A minibinder against a DUF7079 family protein from Cellulophaga

The surface that the binder covers on this Cellulophaga DUF7079 family protein is mostly helical. Leucine, isoleucine and phenylalanine side chains lie across it, with lysines among and beside them. The binder, 66 residues long, meets it with two helices.

Target sequence: MEERLPVWKALSEMYLDTELYDYDYDQIAKTLAASGFTSKELKEIDLYEVFPVCAKNLLSTAGIWNGFNDDYLYKTCKKAYLHKNNIFFKRKIKLLSYLFSSTRKKNWAALDNRLKRSS

Starting binder sequence: DSEEDEEDEALFRAFVRAAFELLDEDMDADDEDDDEKRRKEENDYKLVMILVALALYFLRRRRSRQ

Predicted complex (target, then binder):
Amino acid sequence: MEERLPVWKALSEMYLDTELYDYDYDQIAKTLAASGFTSKELKEIDLYEVFPVCAKNLLSTAGIWNGFNDDYLYKTCKKAYLHKNNIFFKRKIKLLSYLFSSTRKKNWAALDNRLKRSS
Amino acid sequence: DSEEDEEDEALFRAFVRAAFELLDEDMDADDEDDDEKRRKEENDYKLVMILVALALYFLRRRRSRQ
């Protein structure tokens, strides 16, 4: 569980109401690379543990821009994590994620290149 | 007209927000309680209906733009 906390925080940066630059992706990827999770595992953590918690921030006109509150983030990502073996929960998330496919592709293209260099 | 586009966008955002609210309720439900299991099943049905409505909205919008 504790190994996931830095991963959740780093991935949540992609849901802030602010533009991400190369420096930001570098810092996110550095944290993800240090986690010990594979790129495939990191993508699953993002989709099923962070996205259901943070993605609604992308719908806000005045969304959170300087960082999600740590206590809120960790408690709610833990709830999503506890449902990770529920196929109906995951199916609902997957379908909802298609509404955000453009943003998710952009972010993961930037992260994948950096993670390949780290492995 | 642009007014119809603004109403369509607001409706879209409302449906997506409602879908996330149902997902939040799903995460908070106690699976050991029979009443909460029934409510979770009802919320699953509602979420599916929201997603179908969104899909039909996009298909209708693409056709009317031809």

All structures and outcomes here come from computation, and none from laboratory measurement. Each trial is compared with the working design, the best sequence up to that point.

At the start, the binder's first helix lays V16, A19, F20, L23 and M27 along a strip running from the target's L59 and F100 to its F89 and A80. Binder residues D24, D26 and D28 pair with the target's K56, K92 and K79, respectively. The second helix contributes D44, L47 and L51, near the target's K92 and L95.

The first trial is L47F/L51Y, and predicted binding to the target is higher. In the second helix, F47 keeps the leucine's contact with the target's K92 and also reaches its L96, while Y51 rests on the target's L95 as its predecessor did. The aromatic rings may cover more nonpolar surface, though neither mutation can be credited alone. Both enter the working design.

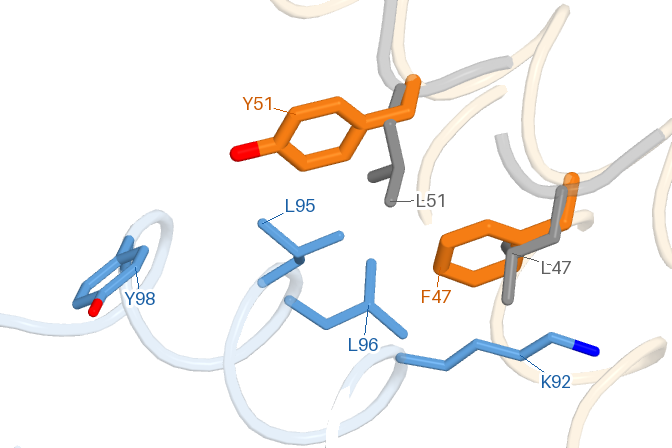
L47F/L51Y near the target's K92, L95, L96 and Y98, with old side chains in gray, new ones in orange and target residues in blue. Only one of the repeated predictions is pictured each time, with dashes for its possible hydrogen bonds; the text goes by what most predictions agree on, which may be fewer bonds.

M27I/D28A is expected to leave the binder about as potent as the working design. Like the methionine, I27 touches the target's K79 and F89, but it trades A80 for P52 and adds a backbone hydrogen bond to H83. A28 gives up the salt bridge to the target's K79. The two effects may cancel, or both may be small. The pair is not kept.

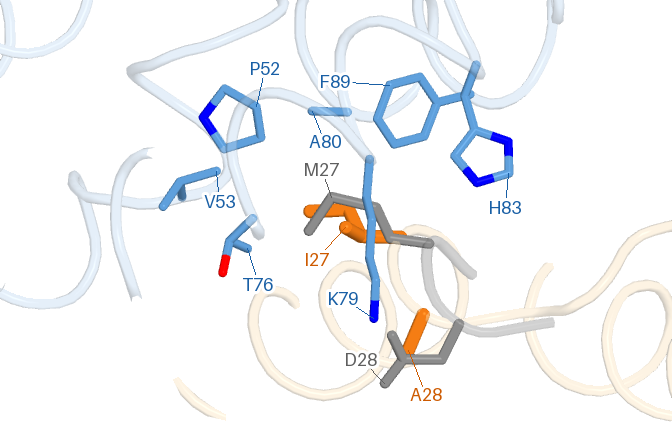
M27I/D28A beside the target's P52, K79, A80, H83 and F89.

In the F12R/D28E variant, the binder's modelled hold on the target is essentially unchanged. Binder position 12 has no steady contact as either phenylalanine or arginine. E28 preserves the salt bridge to the target's K79 and also lies against that side chain, with no evident benefit. Neither mutation goes forward.

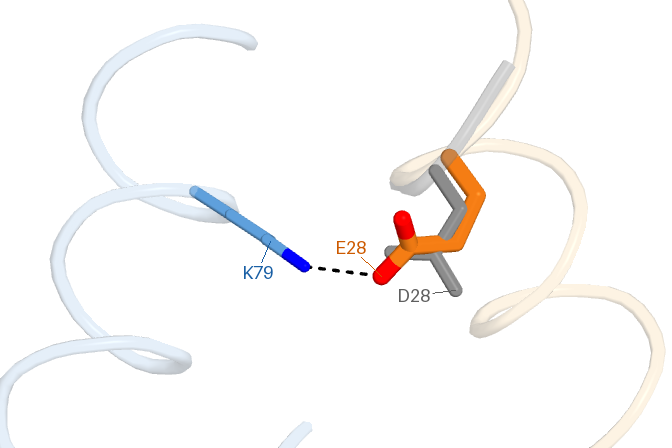
D28E with the target's K79.

For D24E, computed binding is steady. Glutamate carries the same charge on a side chain one methylene longer and forms the same salt bridge with the target's K56. The flexible lysine can presumably meet either acid, and D24 stays.

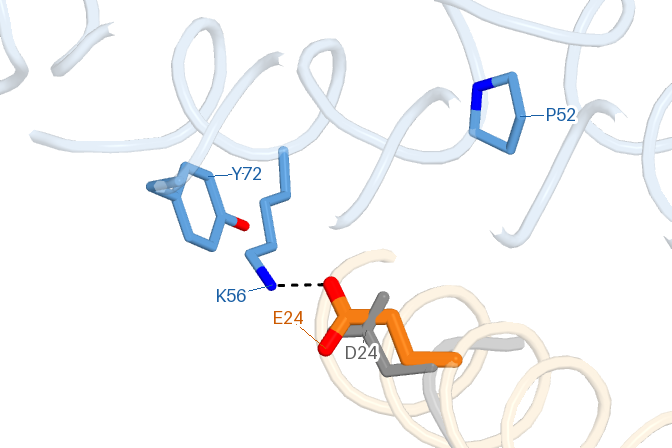
D24E among the target's P52, K56 and Y72.

F20T/D44N is predicted to make little difference to potency. In the first helix, F20 lies among the target's F51, A55, K56, L96 and F100, of which the small threonine reaches only K56 and L96. In the second, N44 replaces a salt bridge to the target's K92 with a hydrogen bond, and neighboring N43 bonds to that lysine too. The contacts do not explain why losing so much packing costs so little. The pair is set aside.

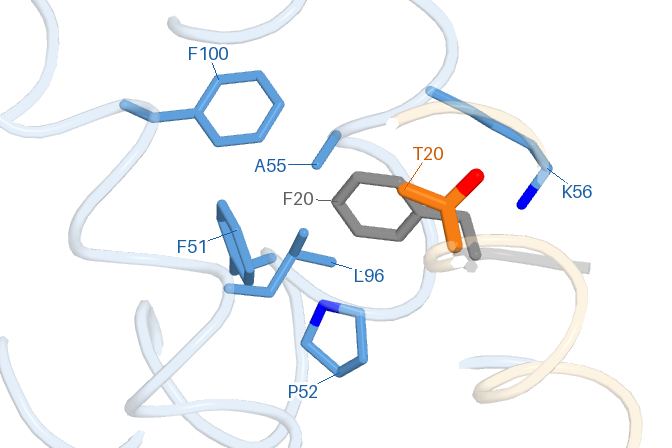
F20T among the target's F51, A55, K56, L96 and F100.

With D28K/Y51N, the predicted hold on the target is much the same. K28 loses the salt bridge to the target's K79, N51 no longer touches its L95, and the binder's F47 also loses its contacts. Elsewhere, binder residue Y45 settles against the target's R91, which may compensate in part. Neither D28 nor Y51 seems essential, but both remain.

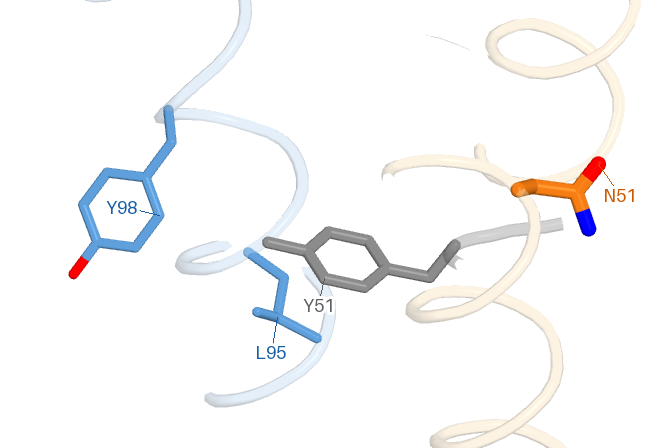
Y51N near the target's L95 and Y98.

For L59Q, in the binder's second helix, modelled binding is higher. Neither residue has a steady contact with the target, so any effect is probably indirect. Binder residues L23, D26 and E41 gain contacts with the target's P52, F89 and N86, respectively, while D44 and F47 lose theirs. This rearrangement offers no clear explanation for the gain. L59Q joins the working design.

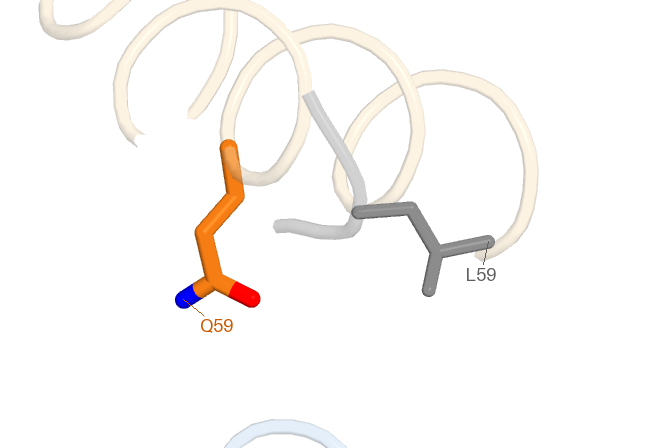
L59Q, with the old binder laid onto the new pose and no target residue close enough to draw.

D26S is predicted to render the binder more potent. At this first-helix position, serine keeps the aspartate's backbone hydrogen bond to the target's H83 and its contact with F89, but meets K92 through a hydrogen bond instead of a salt bridge. The binder's E41 now forms a salt bridge with that lysine. A small neutral residue may sit more comfortably beside the ring of F89 while freeing K92 for another acid. D26S is carried forward.

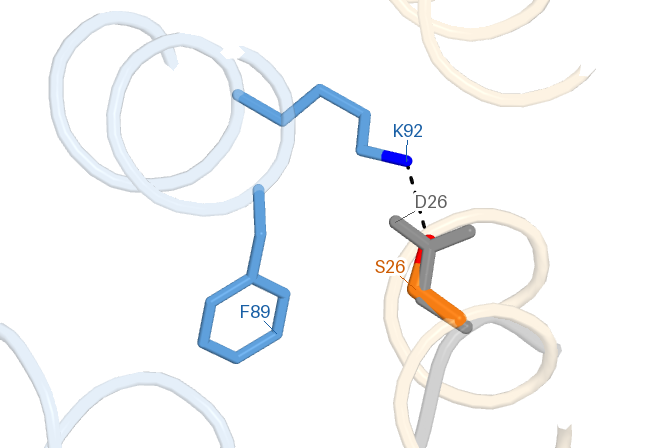
D26S with the target's F89 and K92.

In the V48F variant, the computed hold is far weaker. V48, in the second helix, lies against the target's K92 and L95, and phenylalanine extends to L96 as well. However, the binder's A19 loses that same leucine, V16 loses the target's L99, and S26 loses its bond to H83. The ring probably crowds the space and disturbs the seating of the first helix. V48 stays.

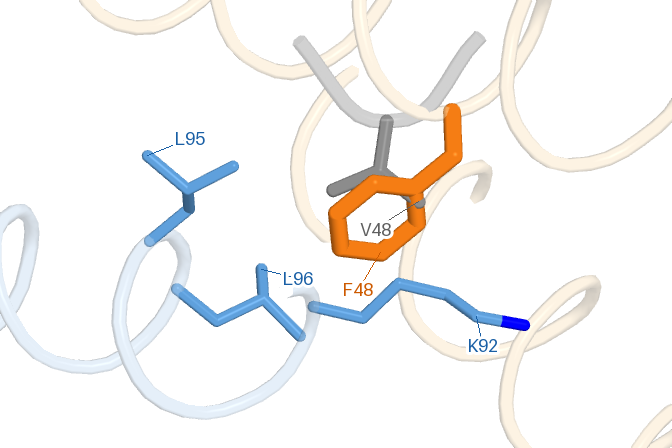
V48F against the target's K92, L95 and L96.

For L23I/E41D, predicted binding holds level. I23 retains the leucine's contacts with the target's F89, K92 and I93, losing P52. D41 still touches the target's F88 and pairs with K92, and it adds a hydrogen bond to N86. Each mutation preserves the character of its side chain, which likely explains the tolerance. Neither is adopted.

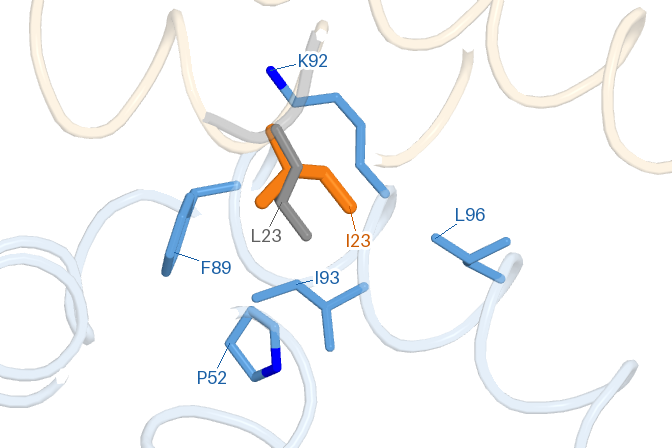
L23I among the target's P52, F89, K92, I93 and L96.

F20Y is expected to make the binder much less potent. The tyrosine donates a hydrogen bond to the backbone of the target's F51, but it loses the phenylalanine's packing against F51, L59 and F100. Since threonine is tolerated here in a paired trial, lost packing alone is an incomplete explanation. More plausibly, the site lacks room for a hydroxyl at the tip of the ring, and accommodating one displaces the side chain. F20 is retained.

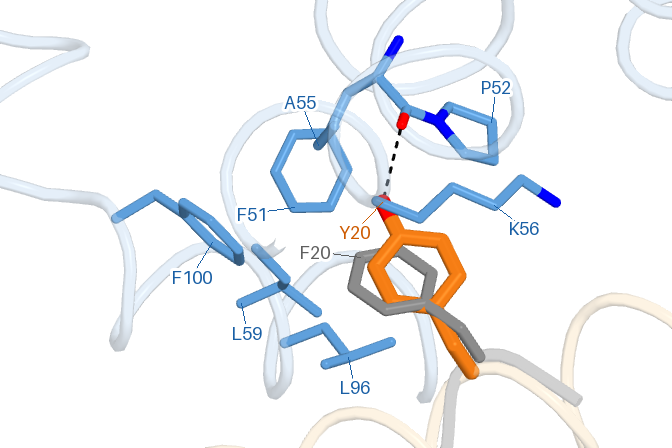
F20Y among the target's F51, P52, A55, K56, L59, L96 and F100.

With D1S/M27I, the binder's predicted hold is stronger. Its first residue has no steady target contact before or after. I27 keeps the methionine's contact with the target's F89, exchanges A80 for P52 and K79, and makes a backbone hydrogen bond to H83. The branched side chain may suit this spot, but M27I gives no gain alongside D28A in an earlier background and is never tested alone, so the credit stays with the pair. Both enter the working design.

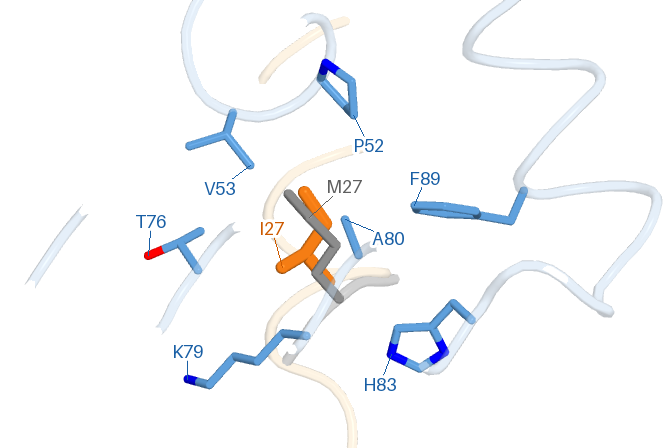
M27I beside the target's P52, K79, A80, H83 and F89.

For V16A, modelled binding is far lower. The valine, in the first helix, touches the target's L59, L99 and F100, whereas alanine reaches only L59. The binder shifts its pose, and A19 and S26 lose contacts with the target's L96 and H83, respectively. Valine's two methyl groups appear to fill a nonpolar hollow that helps fix the helix in place. The mutation is dropped.

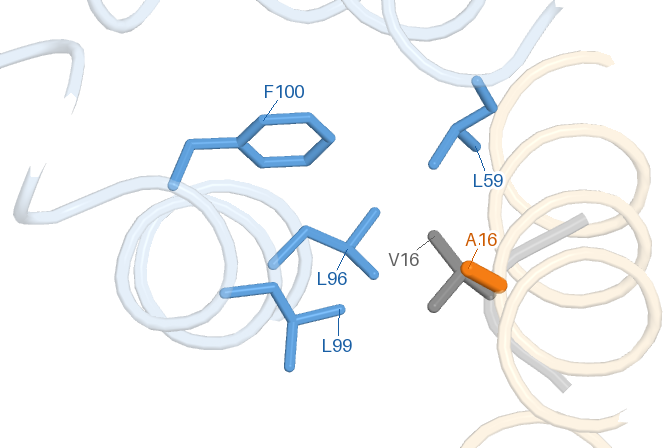
V16A with the target's L59, L96, L99 and F100.

R38E is predicted to leave potency about where it is. The arginine, in the second helix, has no steady target contact, while glutamate hydrogen bonds to the target's N86 and touches F88. These peripheral contacts are probably too exposed to water to add much. R38 remains.

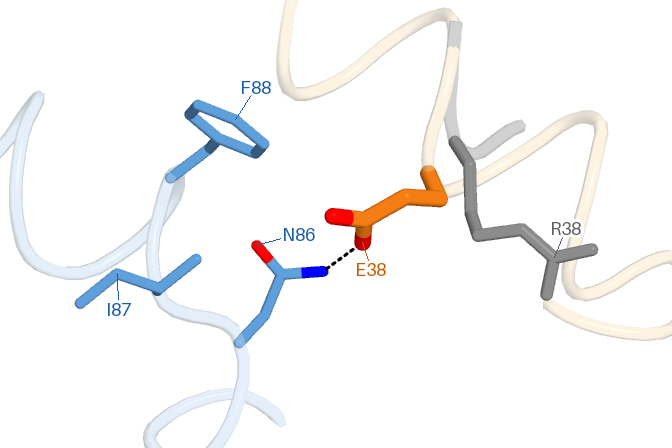
R38E near the target's N86, I87 and F88.

In the R38E/V48F variant, the expected hold is much weaker. E38 now makes no steady contact. F48 again reaches the target's L96, which the binder's A19 again loses, and S26 parts from the target's H83 and F89. Given the two single mutations, crowding by phenylalanine is the likely cause. The working design is unchanged.

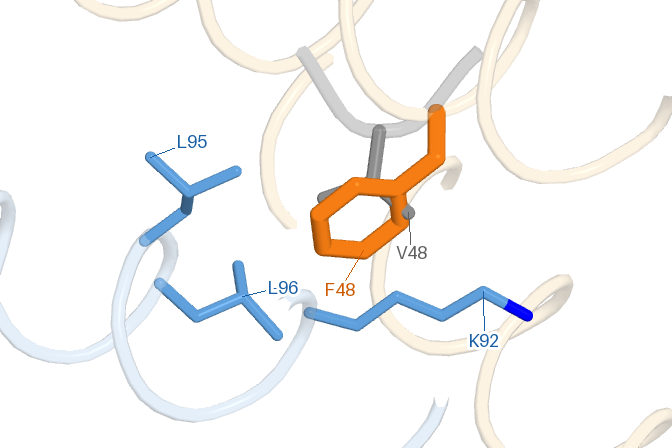
V48F beside the target's K92, L95 and L96.

For D44N alone, computed binding is lower. D44 only grazes the target's K92, whereas asparagine hydrogen bonds to it. Meanwhile, the binder's S26 loses the target's H83 and F89, and I27 loses P52. The acid may help through its charge, or the new bond may disturb the arrangement around K92. The same mutation shows no net cost when paired with F20T, so its effect probably depends on context. D44 is kept.

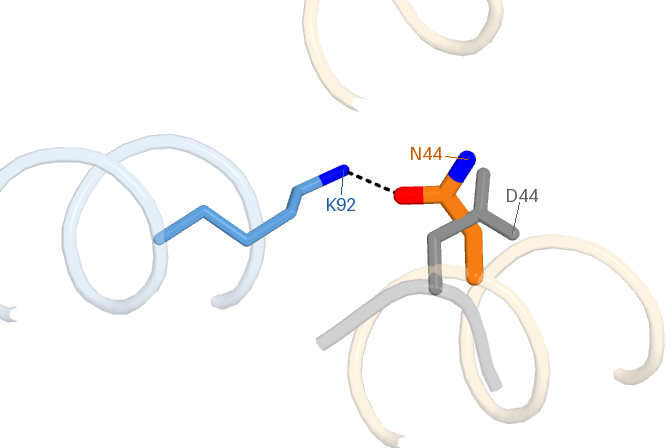
D44N with the target's K92.

R17Q is predicted to leave the binder about equally potent. In the first helix, R17 lies against the target's L59 and hydrogen bonds to its backbone, while the shorter glutamine merely brushes K56 and L59. The arginine's contacts therefore seem dispensable, although it stays in the working design.

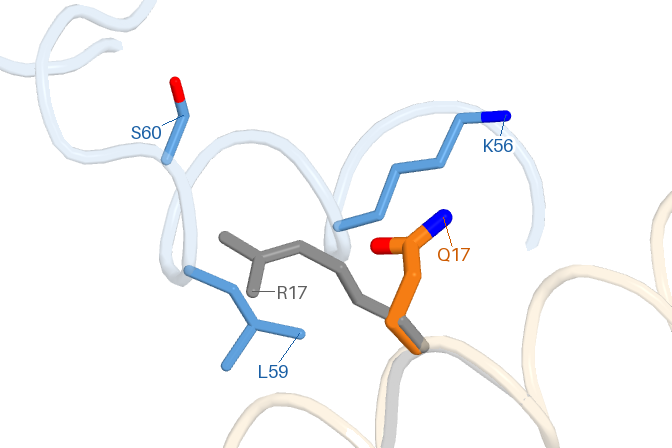
R17Q near the target's K56, L59 and S60.

In the S2P variant, the modelled hold is about the same. Neither residue makes steady contact with the target, and proline is usually tolerated at the start of a helix, where its missing amide hydrogen is not needed. The mutation is not retained.

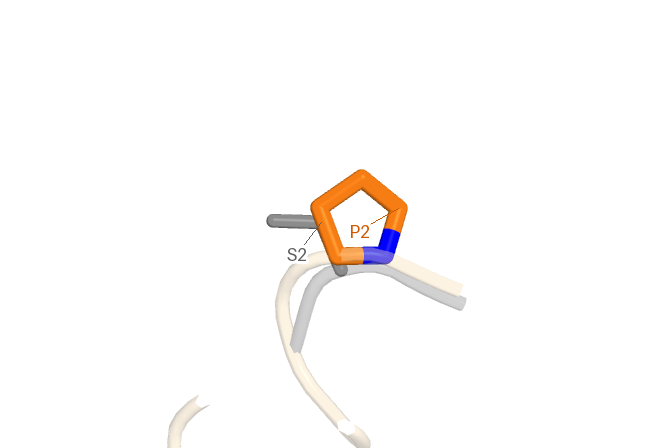
S2P, with no target residue close enough to draw.

The best design overall carries D1S/D26S/M27I/L47F/L51Y/L59Q. It is predicted to bind far better than the starting sequence, and its interface is modelled with confidence.

Final binder sequence: SSEEDEEDEALFRAFVRAAFELLDESIDADDEDDDEKRRKEENDYKFVMIYVALALYFQRRRRSRQ

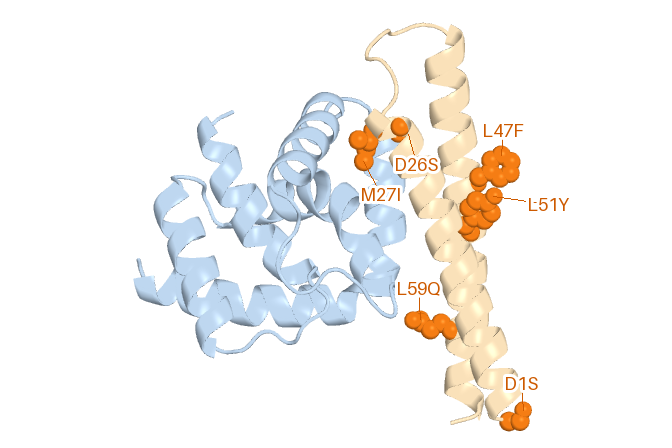
The whole final complex, with the target in pale blue, the binder in pale orange and side chains that differ from the start as orange spheres.

The predictions favor a close nonpolar fit along the binder's first helix. Position 16 needs more bulk than alanine, as valine supplies, against the target's L59, L99 and F100. Position 20 suits phenylalanine against the target's F51, A55, L96 and F100, although threonine is tolerated in one pairing. Leucine or isoleucine serves at position 23, and the best design has isoleucine at 27, both beside the target's F89. On the second helix, a compact valine is favored at position 48, with Y45, M49, V52 and L56 covering the target's surface from F88 to L99. F47 and Y51 make no steady contact in the final model.

Around the target's K92, the predictions favor a small neutral serine at binder position 26 and aspartate at 44, with either acid at 41. The salt bridge from binder position 28 and the contacts of 17 and 38 appear to matter little. The mutations to avoid are V16A, F20Y, V48F and, less strongly, D44N. Against this target, an added contact or hydrogen bond is a poor trade when it comes at the expense of the first helix's fit.